The target is small ribosomal subunit protein bS6 from Azobacteroides pseudotrichonymphae genomovar. CFP2.

Target sequence: MNNYEAVFILTPVLSDEQVKETVNKFKDILIAEEAEIINEENWGLRKLSYPIQRKTTGFYFLLEFKSDSTIISKLETQFRRDEKVLRFLTFRQNKVFMEYALKRRNKLKETK

Starting minibinder sequence: SEEQDRRIVAYLEAFIASLADESKTANRAEKEEIAELIIILLGIAANFAREDPARYRRAIEEARRLYEQRDYDGAVRAGEEAL

Structure prediction before any mutation:
Amino acid sequence: MNNYEAVFILTPVLSDEQVKETVNKFKDILIAEEAEIINEENWGLRKLSYPIQRKTTGFYFLLEFKSDSTIISKLETQFRRDEKVLRFLTFRQNKVFMEYALKRRNKLKETK
Amino acid sequence: SEEQDRRIVAYLEAFIASLADESKTANRAEKEEIAELIIILLGIAANFAREDPARYRRAIEEARRLYEQRDYDGAVRAGEEAL
Repeated sequence: MNNYEAVFILTPVLSDEQVKETVNKFKDILIAEEAEIINEENWGLRKLSYPIQRKTTGFYFLLEFKSDSTIISKLETQFRRDEKVLRFLTFRQNKVFMEYALKRRNKLKETK
Repeated sequence: SEEQDRRIVAYLEAFIASLADESKTANRAEKEEIAELIIILLGIAANFAREDPARYRRAIEEARRLYEQRDYDGAVRAGEEAL
């Protein structure tokens, strides 16, 4: 069991209901594969650094989940098959990630 | 919110750092994918960064140049310099 994060970007031409439905679809895929969803964040509608499929903005989402590593290829396949998904990436948390996150957390404490 | 944006940037930098570490032991196809992901993450960070978003854009320009030359290790290193 490892901790994973998935960042994905949805096409801006979706209603709020379609966005919810799409995010719920990916959450349901994870749950069906016995993943534990730890966190979900809506990062909002934001610019893309370059156009994707002629779009210049997109809805950004983060899912943090704990799962077996074999589920990642299944999730990525579903992202690739869904035309509403402009871009996705999945990432396993590791020692380097945790070290950097700790440094960032300590930096925030210092500025307080 | 500004706090959310700072946290988002922190997550993105952690992703970039972790991917750069993975690239050290990756094969060529994996290095290509990692370099592309780092470039994407830098672009996202530029969109959320409140302070000096241009440092990410400069890193993107250098990383893309190296990526297009198939210098994937160079592209990854260029991306890391934004951190």

All structures and binding effects described here are computed predictions, not measurements.

What does p.Ala14Pro do in the binder's first helix?

Result: It is predicted to diminish binding greatly. Ala14 rests against the target's Phe97 and Tyr100, and with proline there is no reliable model of the complex. Proline cannot donate a backbone hydrogen bond, so it probably distorts the helix where it meets these rings.

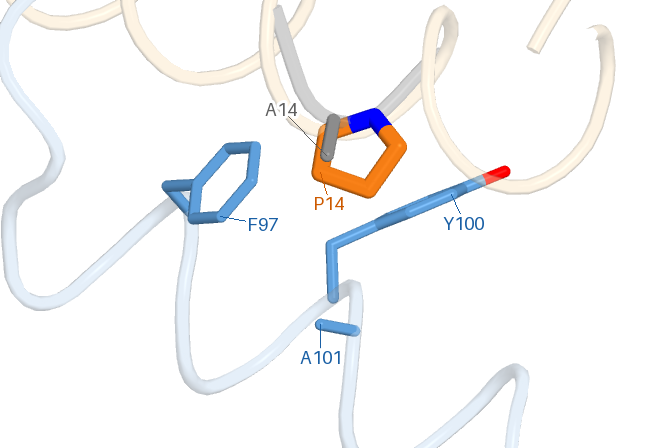
p.Ala14Pro overlaid on the baseline pose, with the old side chain gray, the new one orange, and target Phe97, Tyr100 and Ala101 blue. Throughout, dashed lines are the polar contacts of just the one model drawn; a bond that most other predictions lack is treated as absent in the text.

How about p.Leu83Tyr, at the binder's C-terminus?

Result: This variant is predicted to bind worse. Leu83 only grazes the target's Tyr100, yet the variant cannot be placed with confidence. So faint a contact does not explain the loss.

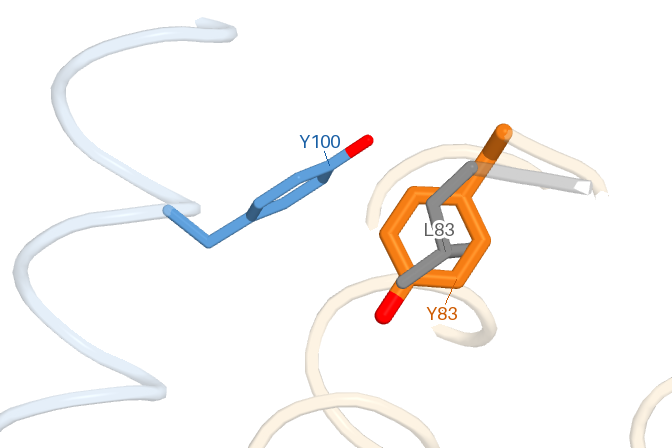
p.Leu83Tyr overlaid on the baseline pose, beside target Tyr100.

What follows from p.Asp5Pro, early in the first helix?

Result: The mutation is predicted to be strongly deleterious. Asp5 forms a salt bridge with the target's Arg46, whereas the variant finds no dependable pose. Losing the negative charge is a likely cause, and proline may also unsettle the helix.

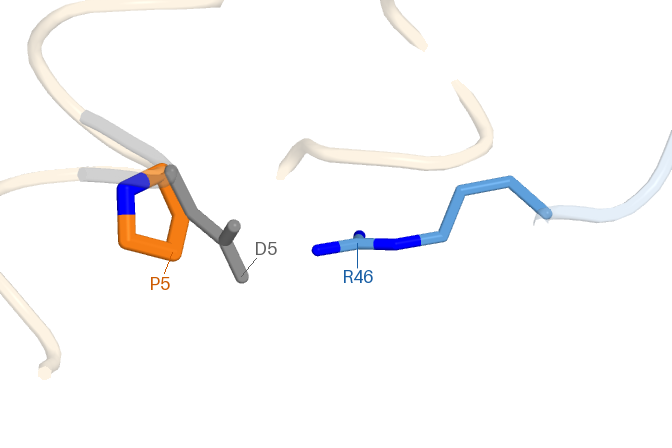
p.Asp5Pro overlaid on the baseline pose, beside target Arg46.

One turn along, how does p.Ile8Tyr fare?

Result: It is predicted to bind far worse. Ile8 lies against the target's Trp43, and with tyrosine the binding arrangement becomes uncertain. The site may need isoleucine's particular shape, which an aromatic ring cannot reproduce.

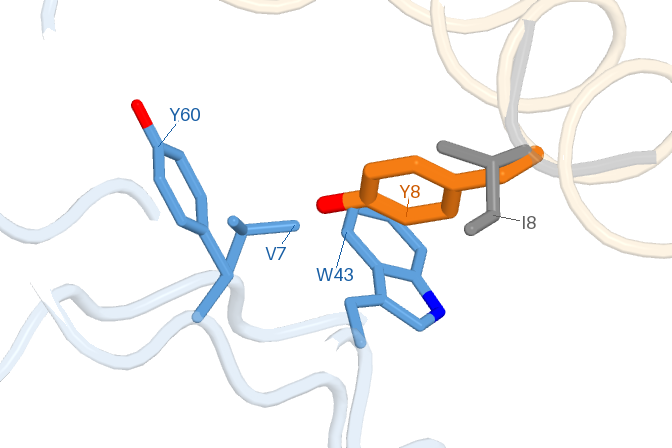
p.Ile8Tyr overlaid on the baseline pose, with target Val7, Trp43 and Tyr60.

In the second helix, what happens when p.Asn47Gln lengthens a side chain by one carbon?

Result: The change is predicted to diminish binding. Asn47 touches the target's Lys47 and hydrogen-bonds to its backbone, while the variant has no trustworthy pose. Glutamine offers the same amide, but its extra length plausibly puts that group out of position.

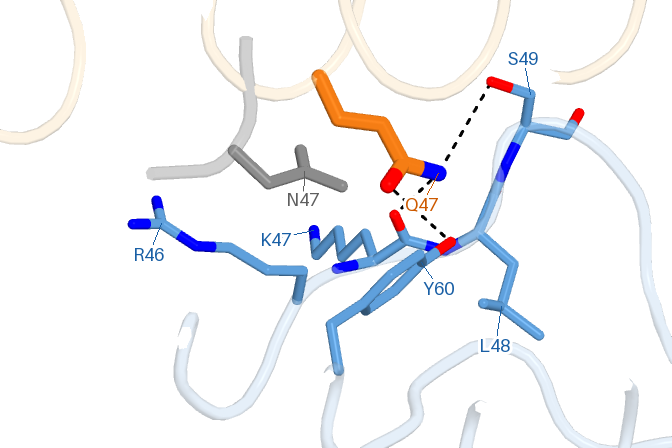
p.Asn47Gln with target Lys47, Leu48, Ser49 and Tyr60.

Back at binder position 5, what does p.Asp5His do?

Result: It is predicted to be deleterious, though less so than proline. Again the complex cannot be modelled confidently. Histidine cannot replace aspartate's salt bridge to the target's Arg46, so both variants here suggest that the negative charge matters.

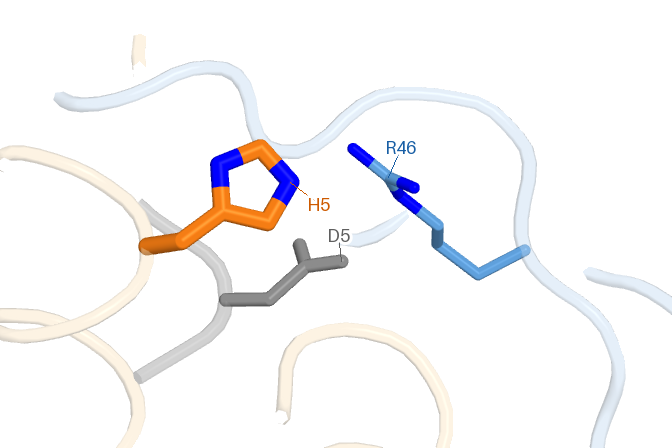
p.Asp5His beside target Arg46.

What if p.Leu37Lys puts a positive charge on the second helix?

Result: This is predicted to boost binding, and the variant replaces the starting design as the baseline for comparison. Leu37 contacts the target's Leu89, whereas Lys37 lies against Phe91 and hydrogen-bonds to the backbone of Thr90. Lysine's hydrocarbon stem can pack while its amino tip reaches a polar partner. That combination seems to outweigh a lost contact between binder Leu19 and target Phe91.

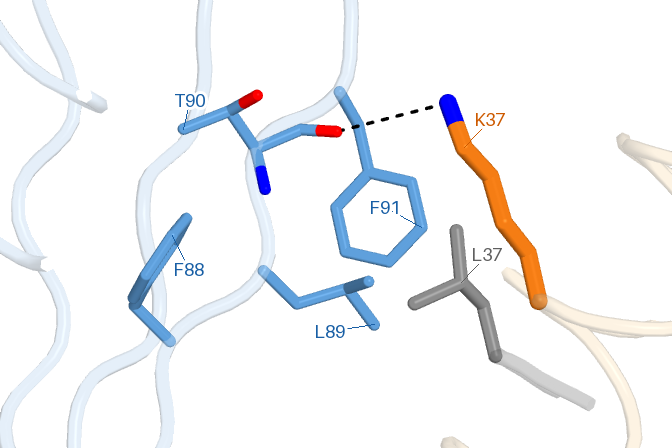
p.Leu37Lys with target Phe88, Leu89, Thr90 and Phe91.

Over in the third helix, what is the effect of p.Ile60Arg?

Result: It is predicted to be beneficial, and it joins the baseline. Ile60 has no consistent contact with the target, and Arg60 merely brushes the target's Ser49 and Tyr50. Elsewhere, binder Leu19 regains target Phe91, while binder Ser18 loosens from target Phe97. These small shifts do not clearly explain the gain.

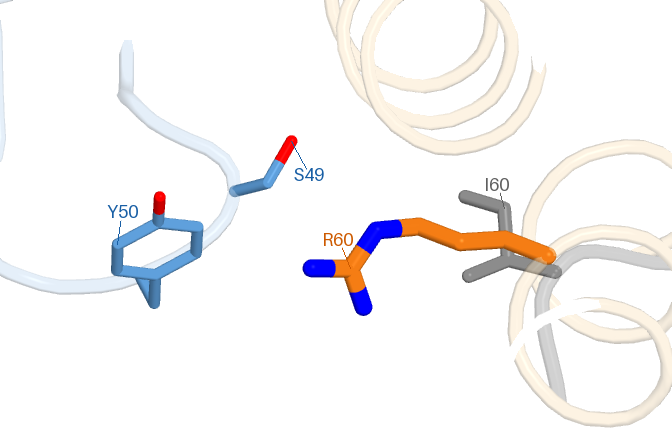
p.Ile60Arg near target Ser49 and Tyr50.

How does a short polar side chain compare at binder position 37, in p.Lys37Ser?

Result: The variant is predicted to bind worse, so lysine stays. In the current baseline, Lys37 touches the target's Leu89 and bonds to the backbone of Thr90. Serine keeps the first contact but loses the bond, and binder Asn47 also loses its hydrogen bond to target Ser49. Neither leucine nor serine bonds to Thr90, which suggests that lysine's advantage is its long polar reach.

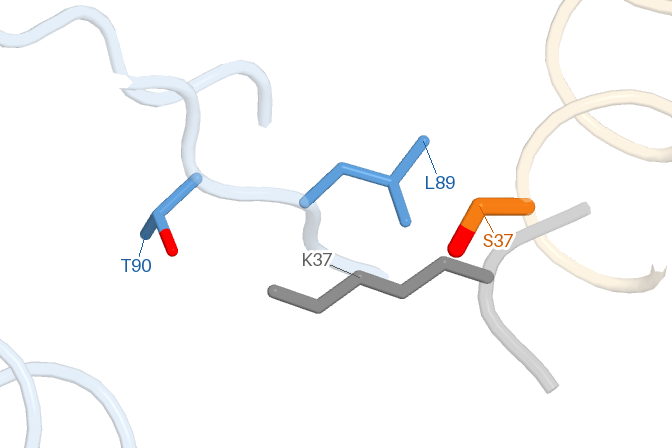
p.Lys37Ser with target Leu89 and Thr90.

What comes of exchanging one isomer for another with p.Ile8Leu?

Result: It is predicted to diminish binding sharply. Leu8 still meets the target's Trp43, but contacts shift along the helix. Binder Arg7 loses its backbone hydrogen bond to target Arg104, and binder Tyr11 loses its packing against target Glu5 and Tyr100. Farther along, binder Ala17, Ser18 and Asp21 pick up target Tyr100, Phe97 and Val96, respectively. As with tyrosine, the inference is that exact shape counts here, perhaps because it sets how the helix sits.

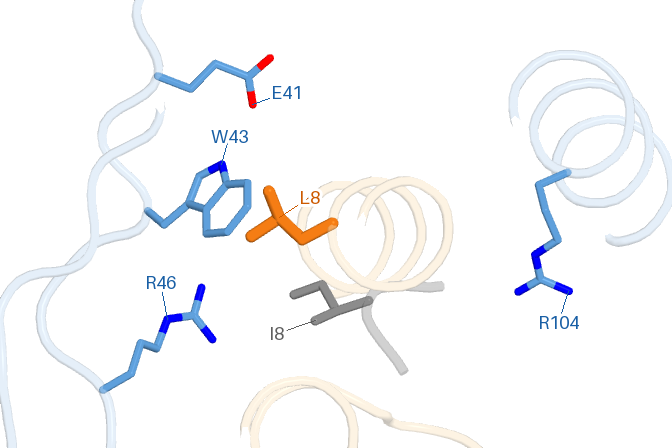
p.Ile8Leu with target Glu41, Trp43, Arg46 and Arg104.

What does an aromatic ring do later in the first helix, with p.Ser18Tyr?

Result: The mutation is predicted to be neutral, and the baseline keeps serine. Ser18 lightly touches the target's Asn94 and Phe97. Tyr18 presses against both, reaches target Arg92 and hydrogen-bonds to its backbone. A larger contact surface does not by itself improve predicted binding.

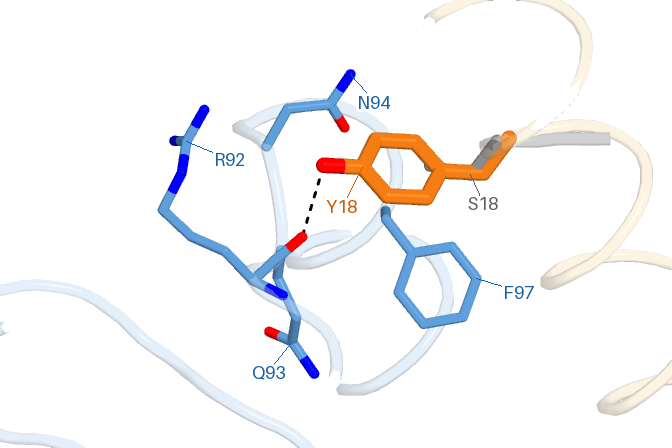
p.Ser18Tyr with target Arg92, Gln93, Asn94 and Phe97.

How does the second helix respond to p.Ile40Leu?

Result: This variant is predicted to bind worse. Ile40 spans the target's Arg87 and Leu89, but Leu40 retains only Leu89. Moving the side chain's branch point probably spoils the fit against this strand, and a new contact between binder Ser18 and target Phe97 does not appear to compensate.

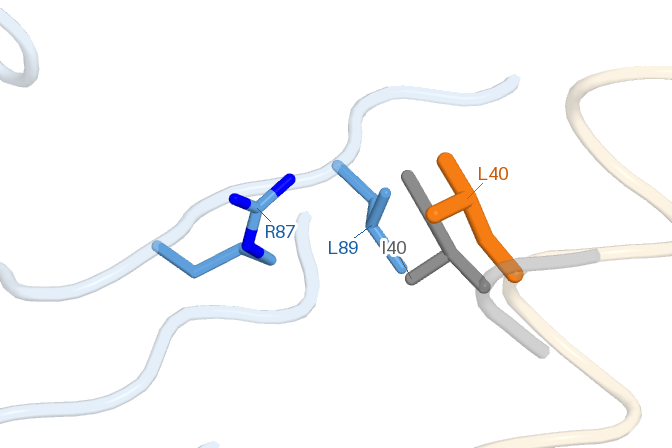
p.Ile40Leu with target Arg87 and Leu89.

Suppose p.Phe48Asp places an acid near the target's Arg46: what then?

Result: It is predicted to be highly deleterious. Phe48 nestles among the target's Trp43, Arg46 and Tyr60. Asp48 makes a salt bridge with Arg46 but gives up both aromatic partners. Hydrogen bonds from binder Gly43 and Asn47 to target Ser49 also disappear, as does Asn47's bond to Tyr60, although Asn47 gains one to the backbone of target Leu48. A charge pair seems a poor substitute for a ring that covers this largely hydrophobic patch.

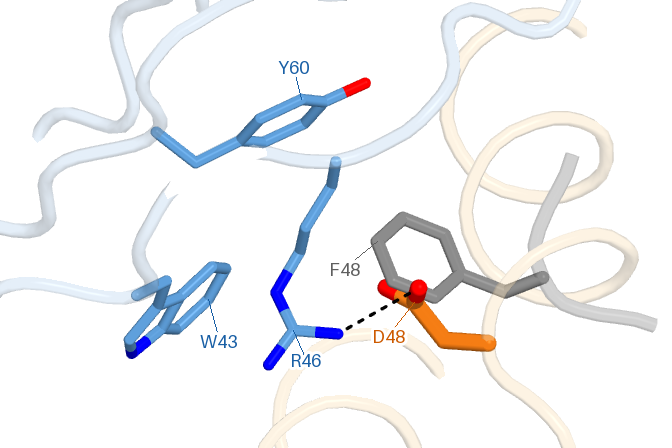
p.Phe48Asp with target Trp43, Arg46 and Tyr60.

And p.Ile44Leu, one turn earlier in the same helix?

Result: The swap is predicted to diminish binding. Either side chain contacts the target's Tyr60, but with leucine, binder Gly43 and Asn47 no longer hydrogen-bond to target Ser49. The altered branching may nudge the helix away from that loop.

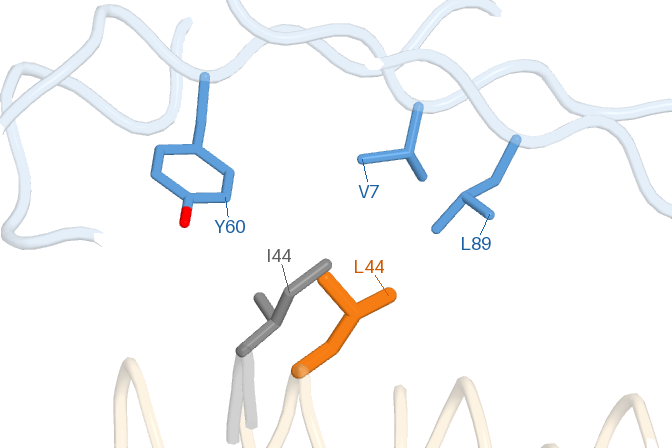
p.Ile44Leu with target Val7, Tyr60 and Leu89.

What happens when p.Phe15Arg trades a ring for a positive charge in the first helix?

Result: The variant is predicted to bind far better, and it becomes the baseline. Phe15 sits against the target's Glu5, Phe91 and Phe97. Arg15 keeps both aromatic contacts and forms a salt bridge with Glu5, so it probably suits a site that is part hydrophobic and part acidic. Nearby, binder Arg7 gains a hydrogen bond to the backbone of target Arg104, though this brings like charges together. Binder Tyr11 shifts its packing from target Tyr100 to Val7, and binder Ala14 loses touch with target Phe97.

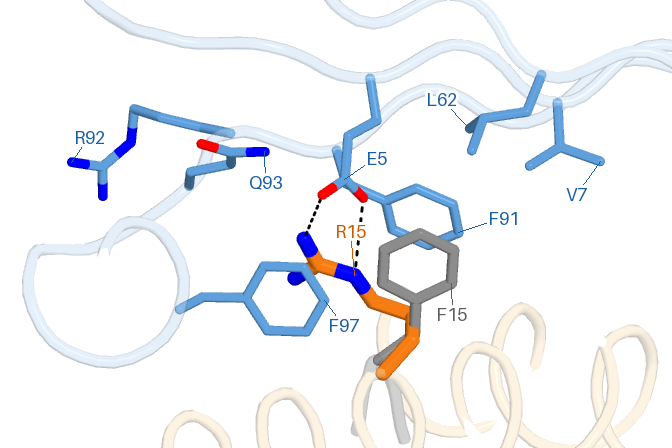
p.Phe15Arg with target Glu5, Val7, Phe91 and Phe97.

What is the effect of removing a charge beside the target's Arg104, with p.Arg7Asn?

Result: It is predicted to be neutral, so Arg7 remains. Asn7 keeps the contact with target Leu108 and the hydrogen bond from its own backbone to Arg104. It gives up arginine's packing against Arg104 and the bond to that residue's backbone, but it also relieves the crowding of positive charges. These effects may roughly cancel.

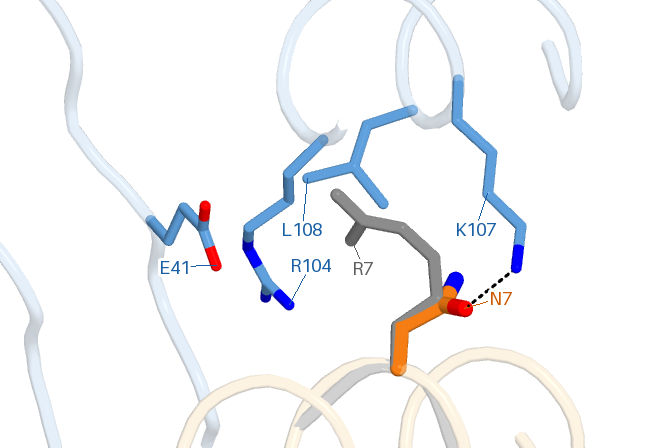
p.Arg7Asn with target Arg104, Lys107 and Leu108.

How does an acid compare with an amide at binder position 47, in p.Asn47Asp?

Result: The variant is predicted to bind about as well as the baseline, and it is not carried forward. Asp47 preserves hydrogen bonds to the target's Ser49 and Tyr60. It exchanges the contacts with target Lys47 for packing against Leu48 and a bond to the backbone of Ser49. Taken with the glutamine variant, this suggests that length matters more than charge here.

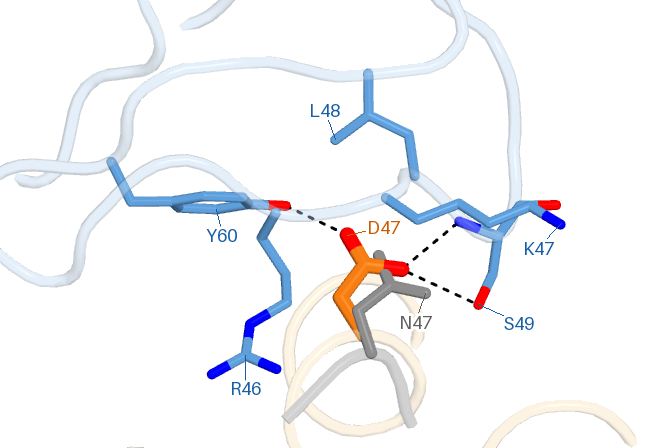
p.Asn47Asp with target Lys47, Leu48, Ser49 and Tyr60.

The best design overall is p.Phe15Arg + p.Leu37Lys + p.Ile60Arg. It is predicted to bind far better than the starting design, and its interface is modelled with confidence.

Final sequence: SEEQDRRIVAYLEARIASLADESKTANRAEKEEIAEKIIILLGIAANFAREDPARYRRAREEARRLYEQRDYDGAVRAGEEAL

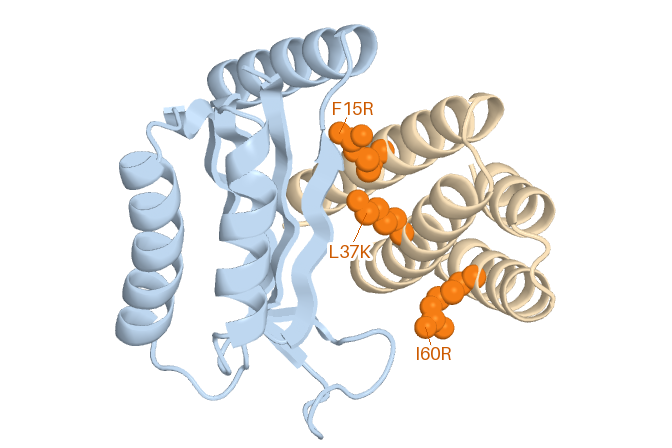
The whole final complex, with the target pale blue, the binder pale orange and the side chains that differ from the start as orange spheres.

What, then, does this target want from a binder? On the first helix, the predictions favor Asp5 opposite target Arg46, Ile8 against target Trp43 and a helix-friendly Ala14 against target Tyr100. The largest predicted gain comes from Arg15, which pairs with target Glu5 while lying against Phe91 and Phe97.

On the second helix, they favor a long Lys37 that reaches the backbone of target Thr90, and β-branched Ile40 and Ile44 against target Arg87, Leu89 and Tyr60. Position 47 suits a short hydrogen-bonding residue, asparagine or aspartate, beside target Ser49, and an aromatic Phe48 covers target Trp43 and Tyr60. On the third helix, Arg60 is favored for reasons the contacts leave unclear.

The predictions argue against proline in the first helix, histidine at position 5, tyrosine at 8 or 83, serine at 37, glutamine at 47 and aspartate at 48. They also disfavor leucine at 8, 40 and 44, where the target appears sensitive to side-chain shape as well as hydrophobicity.